# Side-chain substitutions in a minibinder for an E. coli exoribonuclease domain protein

The target is the 3'-5' exoribonuclease Rv2179c-like domain-containing protein from Escherichia coli.

Target sequence: MTAHVMVDMETAGTGPDAAILSVGLVQFNPATGEQLSSCSVKIDLRSAVEHGGVIEPGTMQWWAEQSDAAREVFNSTDAVPFPLAMYSIQEWLDATGPAYVWSNGAGFDCVVLRRALERAGHKAWPFWMDCDVRTMVMLGRQLGFDPKTDMPFEGTVHNALDDAVHQVKYVSAIWQRLFSKESEG

Starting minibinder: LRYIRPNLPKTAAAARKVLAGWRILLSDIVAQAGDSVVLQDTIEVLRDEIAYTKEDIERNERAEAAQ

The predicted pose of the binder on its target:
């Protein structure tokens, strides 16, 4: 009974050690779309940088060009120090048990979060459990369904938890379409 | 102290665009910071990045003038 976790992040860079601004994690059942548990963490930028996170000027210029709502990630008075954030995320992951970890795409969010957890001294999760939202989207398009254009986004654009919840919804919708046709006999 | 600053702007013009971006971000946070320790820490990071970017502008201008 392997769990499924969706991860989304907002970051100050695009490299593997990008400073993490916020993380949203959602445990879900892809066969039903049910959301079982969630974790939302905002990280003090200074603490992220002090613990090896990297700020990239081009990414920050991109943030400056975003809406006021999207830039609210920088105004999070409830952000916590990086070590506490990593401890909280690892504890939450441990509580889910063994899990496939999804992100959009796995080559970014999964890598950045795993490296951050490892920098903080935590085990993270096995890299072979990484799953890529983009592969599911490609499969959905082969079925004539594009959830990014066909499903309304609910929440704040560039809010990590809201983005993770949206990805749960369309990954689950594609999963159900892939397996619901097996009984056509 | 920041010892590593990757992907720095390679022209004075690009550095000026980065500087403008930093100022937008700083302005947003200063308006809301009050006594928040977390936001004051972020302000310090942004002010440091602004100072580094001003140095980037001057360095690129000197290099461009030497062309």
């Amino acid at each position: 009974m392997t769990a499924h976790v969706m991860v989304d992040m907002e970051t100050a860079g695009t490299g593997p050690d990008a400073a993490i601004l916020s993380v949203g994690l959602v445990q879900f059942n892809p066969a039903t779309g049910e959301q079982l548990s969630s974790c939302s963490v905002k990280i003090d930028l200074r603490s992220a940088v002090e613990h090896g996170g990297v700020i990239e000027p081009g990414t920050m210029q991109w943030w400056a060009e975003q809406s006021d709502a999207a830039r609210e990630v920088f105004n999070s008075t409830d952000a916590v120090p990086f070590p506490l954030a990593m401890y909280s995320i690892q504890e939450w992951l441990d509580a889910t048990g063994p899990a496939y970890v999804w992100s959009n795409g796995a080559g970014f969010d999964c890598v950045v979060l795993r490296r951050a957890l490892e920098r903080a001294g935590h085990k993270a999760w096995p890299f072979w459990m990484d799953c890529d939202v983009r592969t599911m989207v490609m499969l959905g398009r082969q079925l004539g369904f594009d959830p990014k254009t066909d499903m309304p986004f609910e929440g704040t654009v560039h809010n990590a938890l809201d983005d993770a919840v949206h990805q749960v919804k369309y990954v689950s919708a594609i999963w159900q379409r892939l397996f619901s046709k097996e009984s056509e006999g | 102290l920041r010892y590593i600053r990757p992907n720095l702007p390679k022209t004075a013009a690009a550095a000026r665009k980065v500087l403008a971006g930093w100022r937008i971000l700083l302005s947003d946070i200063v308006a809301q910071a009050g006594d928040s320790v977390v936001l004051q820490d972020t302000i310090e990071v942004l002010r440091d990045e602004i100072a580094y970017t001003k140095e980037d502008i001057e360095r690129n201008e000197r290099a461009e003038a030497a062309q």

All structures and binding effects described here come from computation, not from measurement.

1. What does Asp41→His do in the binder's second helix? Result: The variant ranks better and becomes the parent sequence, the running best on which further substitutions are made. Asp41 forms a salt bridge with target Arg46 but sits near the negative charge of target Asp44. Histidine packs against and hydrogen-bonds to both, so relief of that repulsion probably contributes.

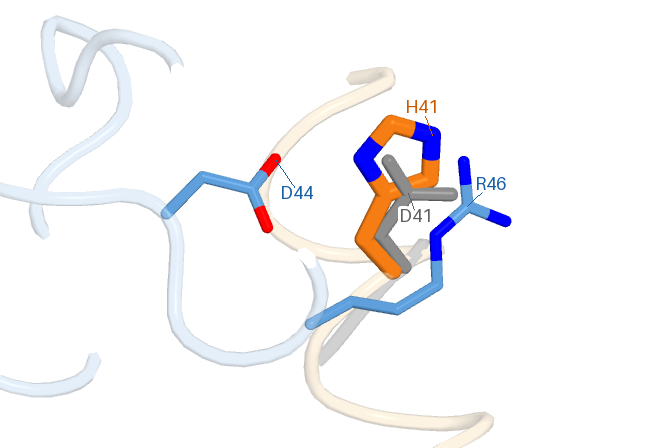
Asp41→His beside target Asp44 and Arg46, with the old side chain in gray, the new one in orange and target residues in blue. Dashes in these pictures mark polar contacts in a single prediction; the description keeps to bonds found in a majority of the models.

2. How do Pro9→Phe, in a loop, and Lys17→Thr, in the first helix, fare together? Result: The pair is predicted to bind far more weakly than the parent sequence. Position 9 still meets target Pro57 and position 17 still grazes target Gln61, but binder Pro6 and Val38 lose their contacts with target Val54 and Ala79, respectively. Removing a rigid proline may unsettle the loop, though neither substitution is tested alone.

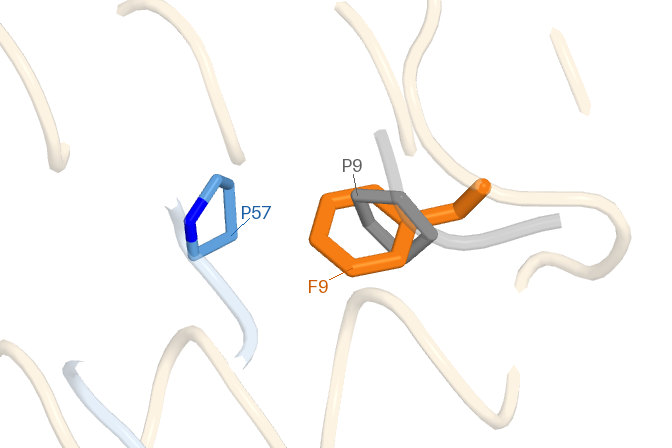
Pro9→Phe next to target Pro57.

3. Does Gln32→Arg in the first helix make a difference? Result: The ranking is about the same, and Gln32 stays. Glutamine only brushes target Glu72 and Asn75, whereas arginine makes a salt bridge with the former and rests against the latter. The cost of ordering a long, well-solvated side chain may offset these contacts.

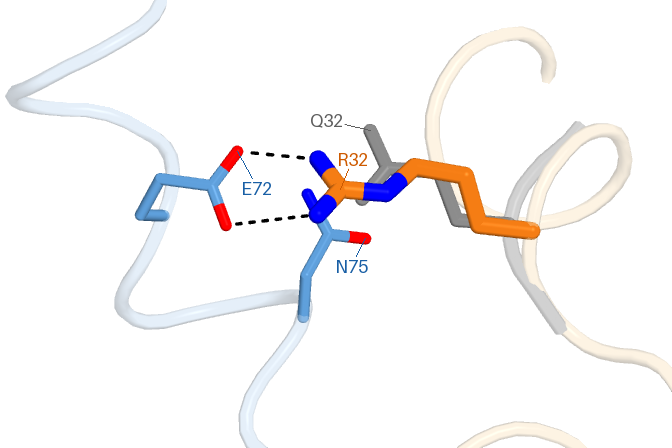
Gln32→Arg with target Glu72 and Asn75.

4. What follows from Ile4→Arg in the N-terminal loop plus Val18→Thr in the first helix? Result: This variant underperforms in silico and is dropped. Position 4 has no lasting target contact either way. The binder shifts, and position 18 trades packing against target Pro57 for glancing contact with target Ala64 and Glu65. A polar hydroxyl may suit the proline ring poorly, but the arginine could also contribute.

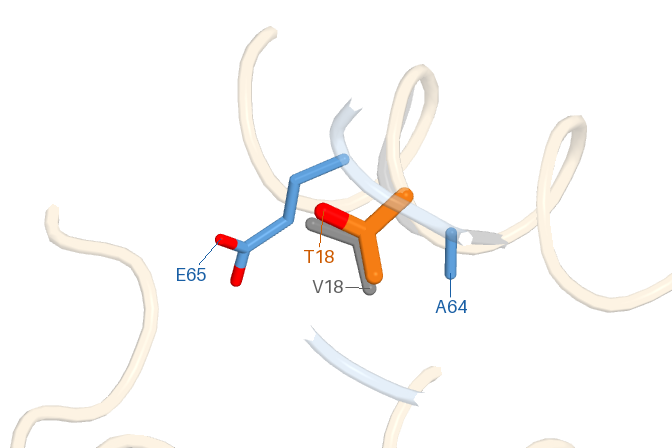
Val18→Thr near target Ala64 and Glu65, with the old binder overlaid on the new pose.

5. What about Asn7→Trp in the loop with Val45→Glu in the second helix? Result: The combination ranks far worse, so the parent sequence stands. Asn7 had hydrogen-bonded to target Glu56, and Val45 had nestled against target Leu45 and Arg46. The binder now docks differently, with Trp7 skimming target Gln61 and Glu45 skimming target Pro57. Either lost interaction could matter.

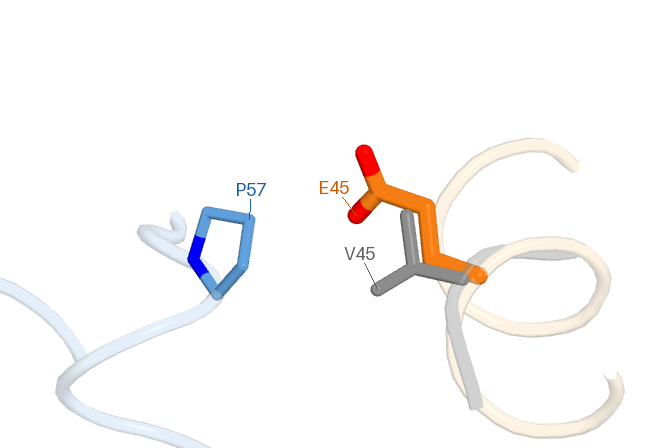
Val45→Glu and target Pro57, with the old binder overlaid on the new pose.

6. How does the first helix respond to Trp22→Phe and Ile29→Val? Result: Together they are predicted to boost binding, and both join His41 in the parent sequence. Phe22 keeps tryptophan's contact with target Met60 but gives up target Ile55, while Val29 still lies against target Phe74. Elsewhere, binder Gln32 settles against target Asn75, and binder Asp28 is no longer close to the like-charged target Asp68. Smaller hydrophobic side chains may let the helix seat better, although the credit cannot be divided.

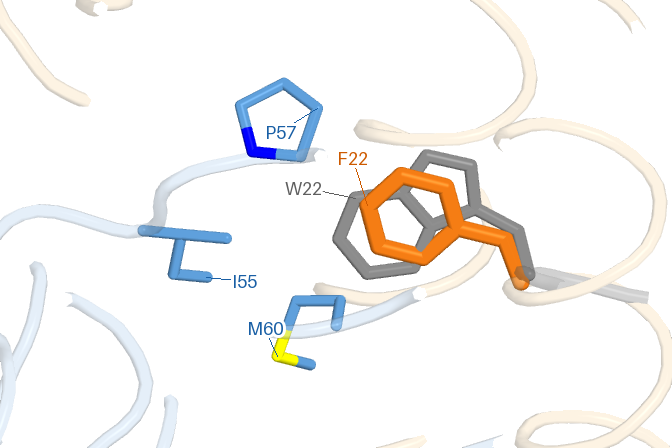
Trp22→Phe among target Ile55, Pro57 and Met60.

7. What happens with Asn7→Arg in the loop and Ile24→Pro in the first helix? Result: Predicted binding is far weaker, and neither is kept. In the parent sequence, Asn7 hydrogen-bonds to target Glu56 and Ile24 contacts target Ala64; the variant cannot be placed reliably at all. Proline disrupts helical backbone hydrogen bonding, making it a plausible cause, but losing Asn7 may also hurt.

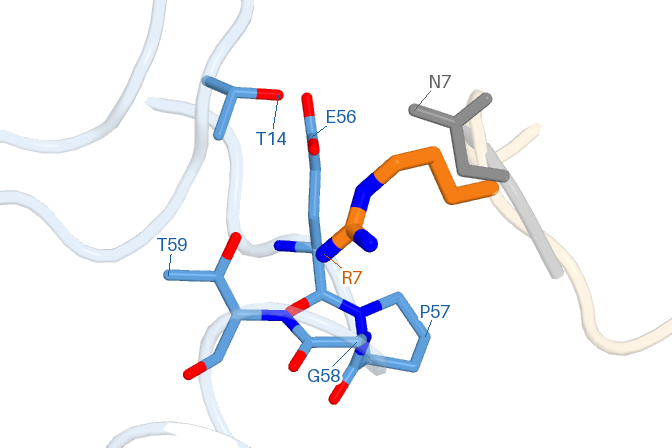
Asn7→Arg superimposed on the earlier pose, near target Thr14, Glu56, Pro57, Gly58 and Thr59.

8. What does Val45→Arg do on its own in the second helix? Result: It underperforms in silico by a wide margin and is discarded. Valine's packing against target Leu45 and Arg46 gives way to a different binding orientation, in which arginine just reaches target Pro57. Taken with the glutamate variant, this suggests that the site prefers a compact nonpolar side chain to either charge.

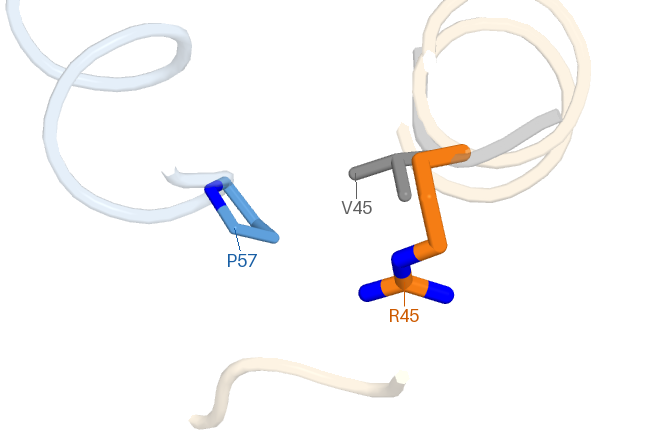
Val45→Arg and target Pro57, with the old binder overlaid on the new pose.

9. Do Lys17→Arg in the first helix and Thr42→Ser in the second alter the ranking? Result: The variant is roughly level with the parent sequence, which is retained. Before and after, position 17 grazes target Gln61 and position 42 grazes target Leu45 and Phe74. Such light contacts appear to tolerate conservative substitutions.

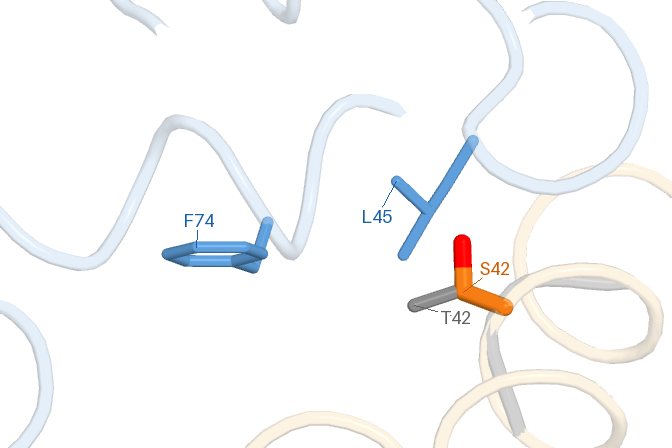
Thr42→Ser beside target Leu45 and Phe74.

10. How does Arg2→Ile in the N-terminal loop fare? Result: Predicted binding is essentially unchanged, and Arg2 remains. Neither side chain engages the target consistently, which probably explains why such different chemistry matters so little.

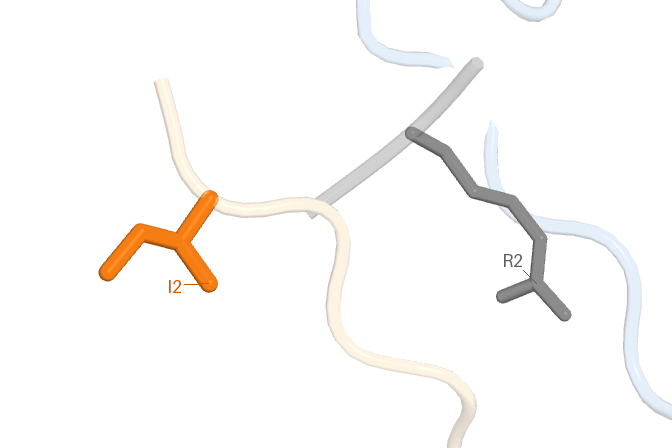
Arg2→Ile with the old binder overlaid on the new pose and no target residue near enough to draw.

11. What is the effect of Val38→Phe in the second helix? Result: It is predicted to diminish binding and is left out. Valine rests on target Ala79, while phenylalanine also reaches target Asp44 and Pro81. The added contacts do not explain the decline, though a bulky ring might shield the aspartate from water without offering a hydrogen bond.

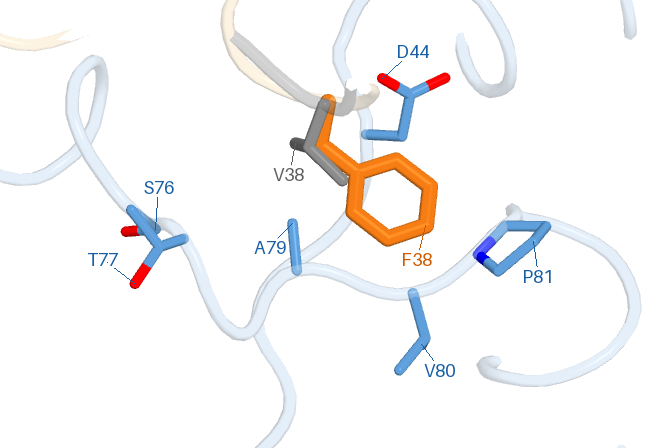
Val38→Phe with target Asp44, Ser76, Thr77, Ala79, Val80 and Pro81.

12. Does Leu8→Phe in the loop matter? Result: It ranks about even with the parent sequence and is not adopted. Both side chains make only marginal contact with target Pro57, so the ring seems to find little extra surface to cover.

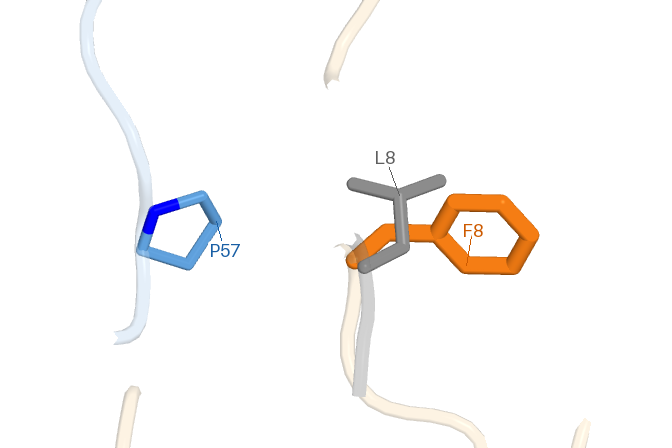
Leu8→Phe next to target Pro57.

13. What comes of Leu25→Glu in the first helix with His41→Met in the second? Result: The variant ranks far worse and is set aside. No reliable binding arrangement emerges. Leu25 normally sits among target Met60, Trp63, Ala64, Arg71 and Phe74, a largely hydrophobic patch where burying a charge is probably costly. Methionine also cannot reproduce histidine's hydrogen bonds to target Asp44 and Arg46, so both substitutions may contribute.

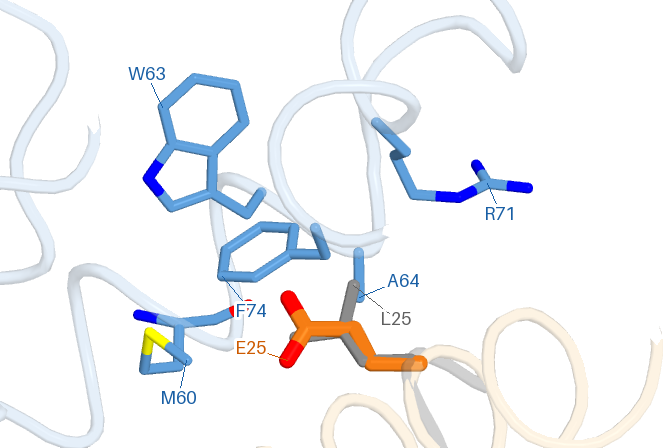
Leu25→Glu superimposed on the earlier pose, among target Met60, Trp63, Ala64, Arg71 and Phe74.

14. How do Leu25→Gly in the first helix and Glu49→Ile in the second perform? Result: They are predicted to diminish binding sharply, and the parent sequence is kept. The binder's placement is again uncertain. Glycine removes the side chain that fills the hydrophobic patch and tends to weaken helices, while Glu49 had packed against target Ile55. Both Leu25 variants point to a need for nonpolar bulk there, but neither isolates it.

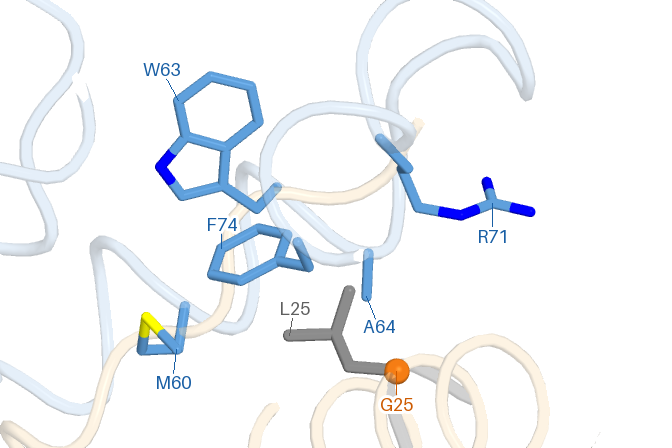
Leu25→Gly superimposed on the earlier pose, among target Met60, Trp63, Ala64, Arg71 and Phe74.

15. What does Val38→Asn do in the second helix? Result: The ranking hardly moves, so valine stays. Asparagine preserves the contact with target Ala79, adds one with target Thr77, and hydrogen-bonds to target Asp44 and the backbone of target Asp78 and Ala79. These bonds may merely repay the cost of shedding water.

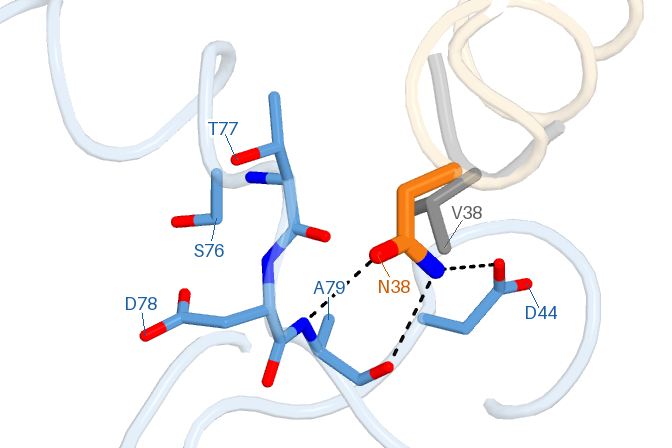
Val38→Asn with target Asp44, Ser76, Thr77, Asp78 and Ala79.

16. Does Glu44→Asp in the binder's second helix change anything? Result: The variant is predicted to bind about as tightly, and glutamate is retained. Both acids form a salt bridge with target Arg46, suggesting that either length can deliver the charge.

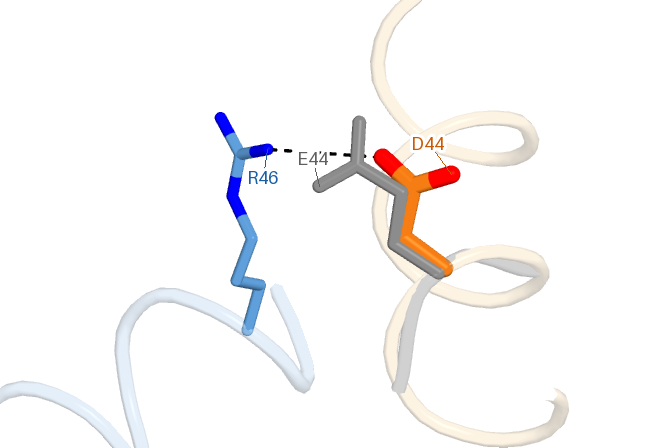
Binder Glu44→Asp opposite target Arg46.

17. What about Ser36→Glu in the loop between the helices? Result: It performs much like the parent sequence in silico and is not carried forward. Glutamate turns serine's faint contact with target Thr77 into fuller packing, apparently too small a gain to register.

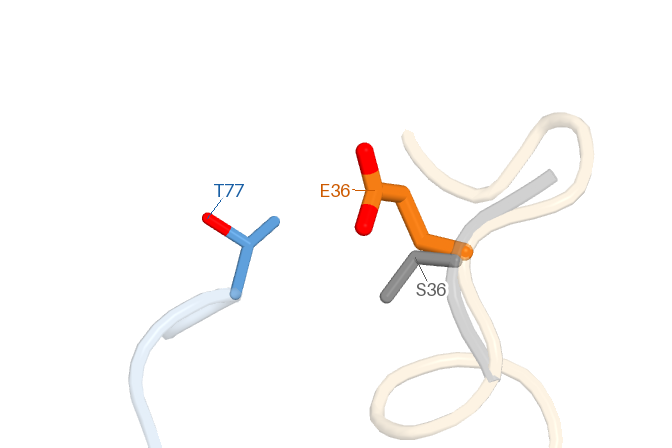
Ser36→Glu beside target Thr77.

18. How do Arg2→Lys in the N-terminal loop and Leu39→Gln in the second helix fare? Result: The pair ranks about the same, leaving the parent sequence in place. Position 2 still has no stable target partner. Leu39 lies against target Asn75 and Thr77; glutamine hydrogen-bonds to the first and stays against the second. Binder Gln32 also gains a hydrogen bond to target Asn75, and binder Ser36 and Val38 close in on target Thr77. The new interactions may only balance the loss of leucine's hydrophobic contact.

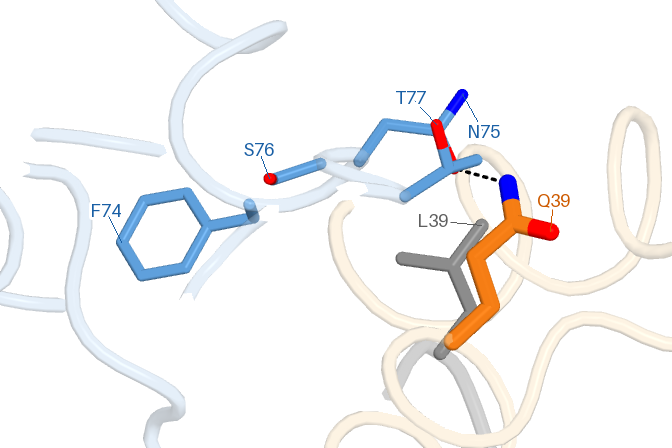
Leu39→Gln with target Phe74, Asn75, Ser76 and Thr77.

The best design overall is variant 6, carrying Asp41→His, Trp22→Phe and Ile29→Val. It ranks far better than the starting minibinder, and its interface is predicted with confidence.

Final sequence: LRYIRPNLPKTAAAARKVLAGFRILLSDVVAQAGDSVVLQHTIEVLRDEIAYTKEDIERNERAEAAQ

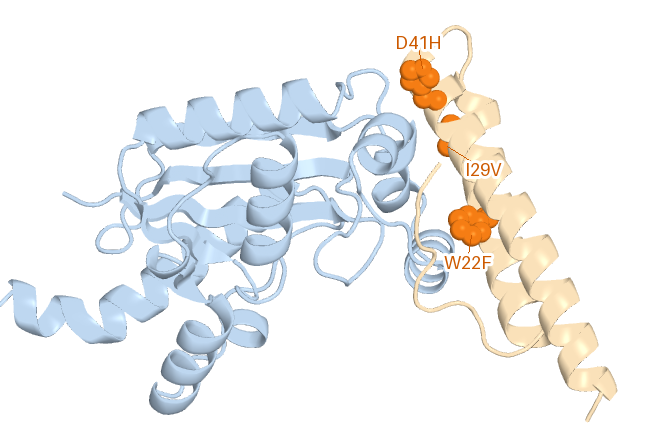
The whole final complex, with the target in pale blue, the binder in pale orange and side chains that differ from the start as orange spheres.

Against this target, the predictions favor a hydrophobic face on the binder's first helix. Leu25 occupies the patch formed by target Met60, Trp63, Ala64, Arg71 and Phe74, flanked by Phe22 and Val29, which as a pair outrank their larger counterparts. Binder Val18 and Ile24 cover target Pro57 and Ala64, and binder Asp28 pairs with target Arg71.

On the second helix, they favor histidine at position 41, hydrogen-bonding to target Asp44 and Arg46, and a compact nonpolar residue at 45 against target Leu45 and Arg46. Either acid serves at binder position 44, and position 38 accepts valine or asparagine more readily than phenylalanine. In the loop, Asn7 and Pro9 meet target Glu56 and Pro57 and seem worth keeping, though they are only changed in pairs.

The predictions argue against a charge at position 45 and, less certainly, against glutamate or glycine at 25 and proline within the first helix. Extra contacts from positions 32, 36, 38 and 39 bring no clear predicted gain, so preserving the hydrophobic fit and keeping like charges apart appear to matter more than adding interactions.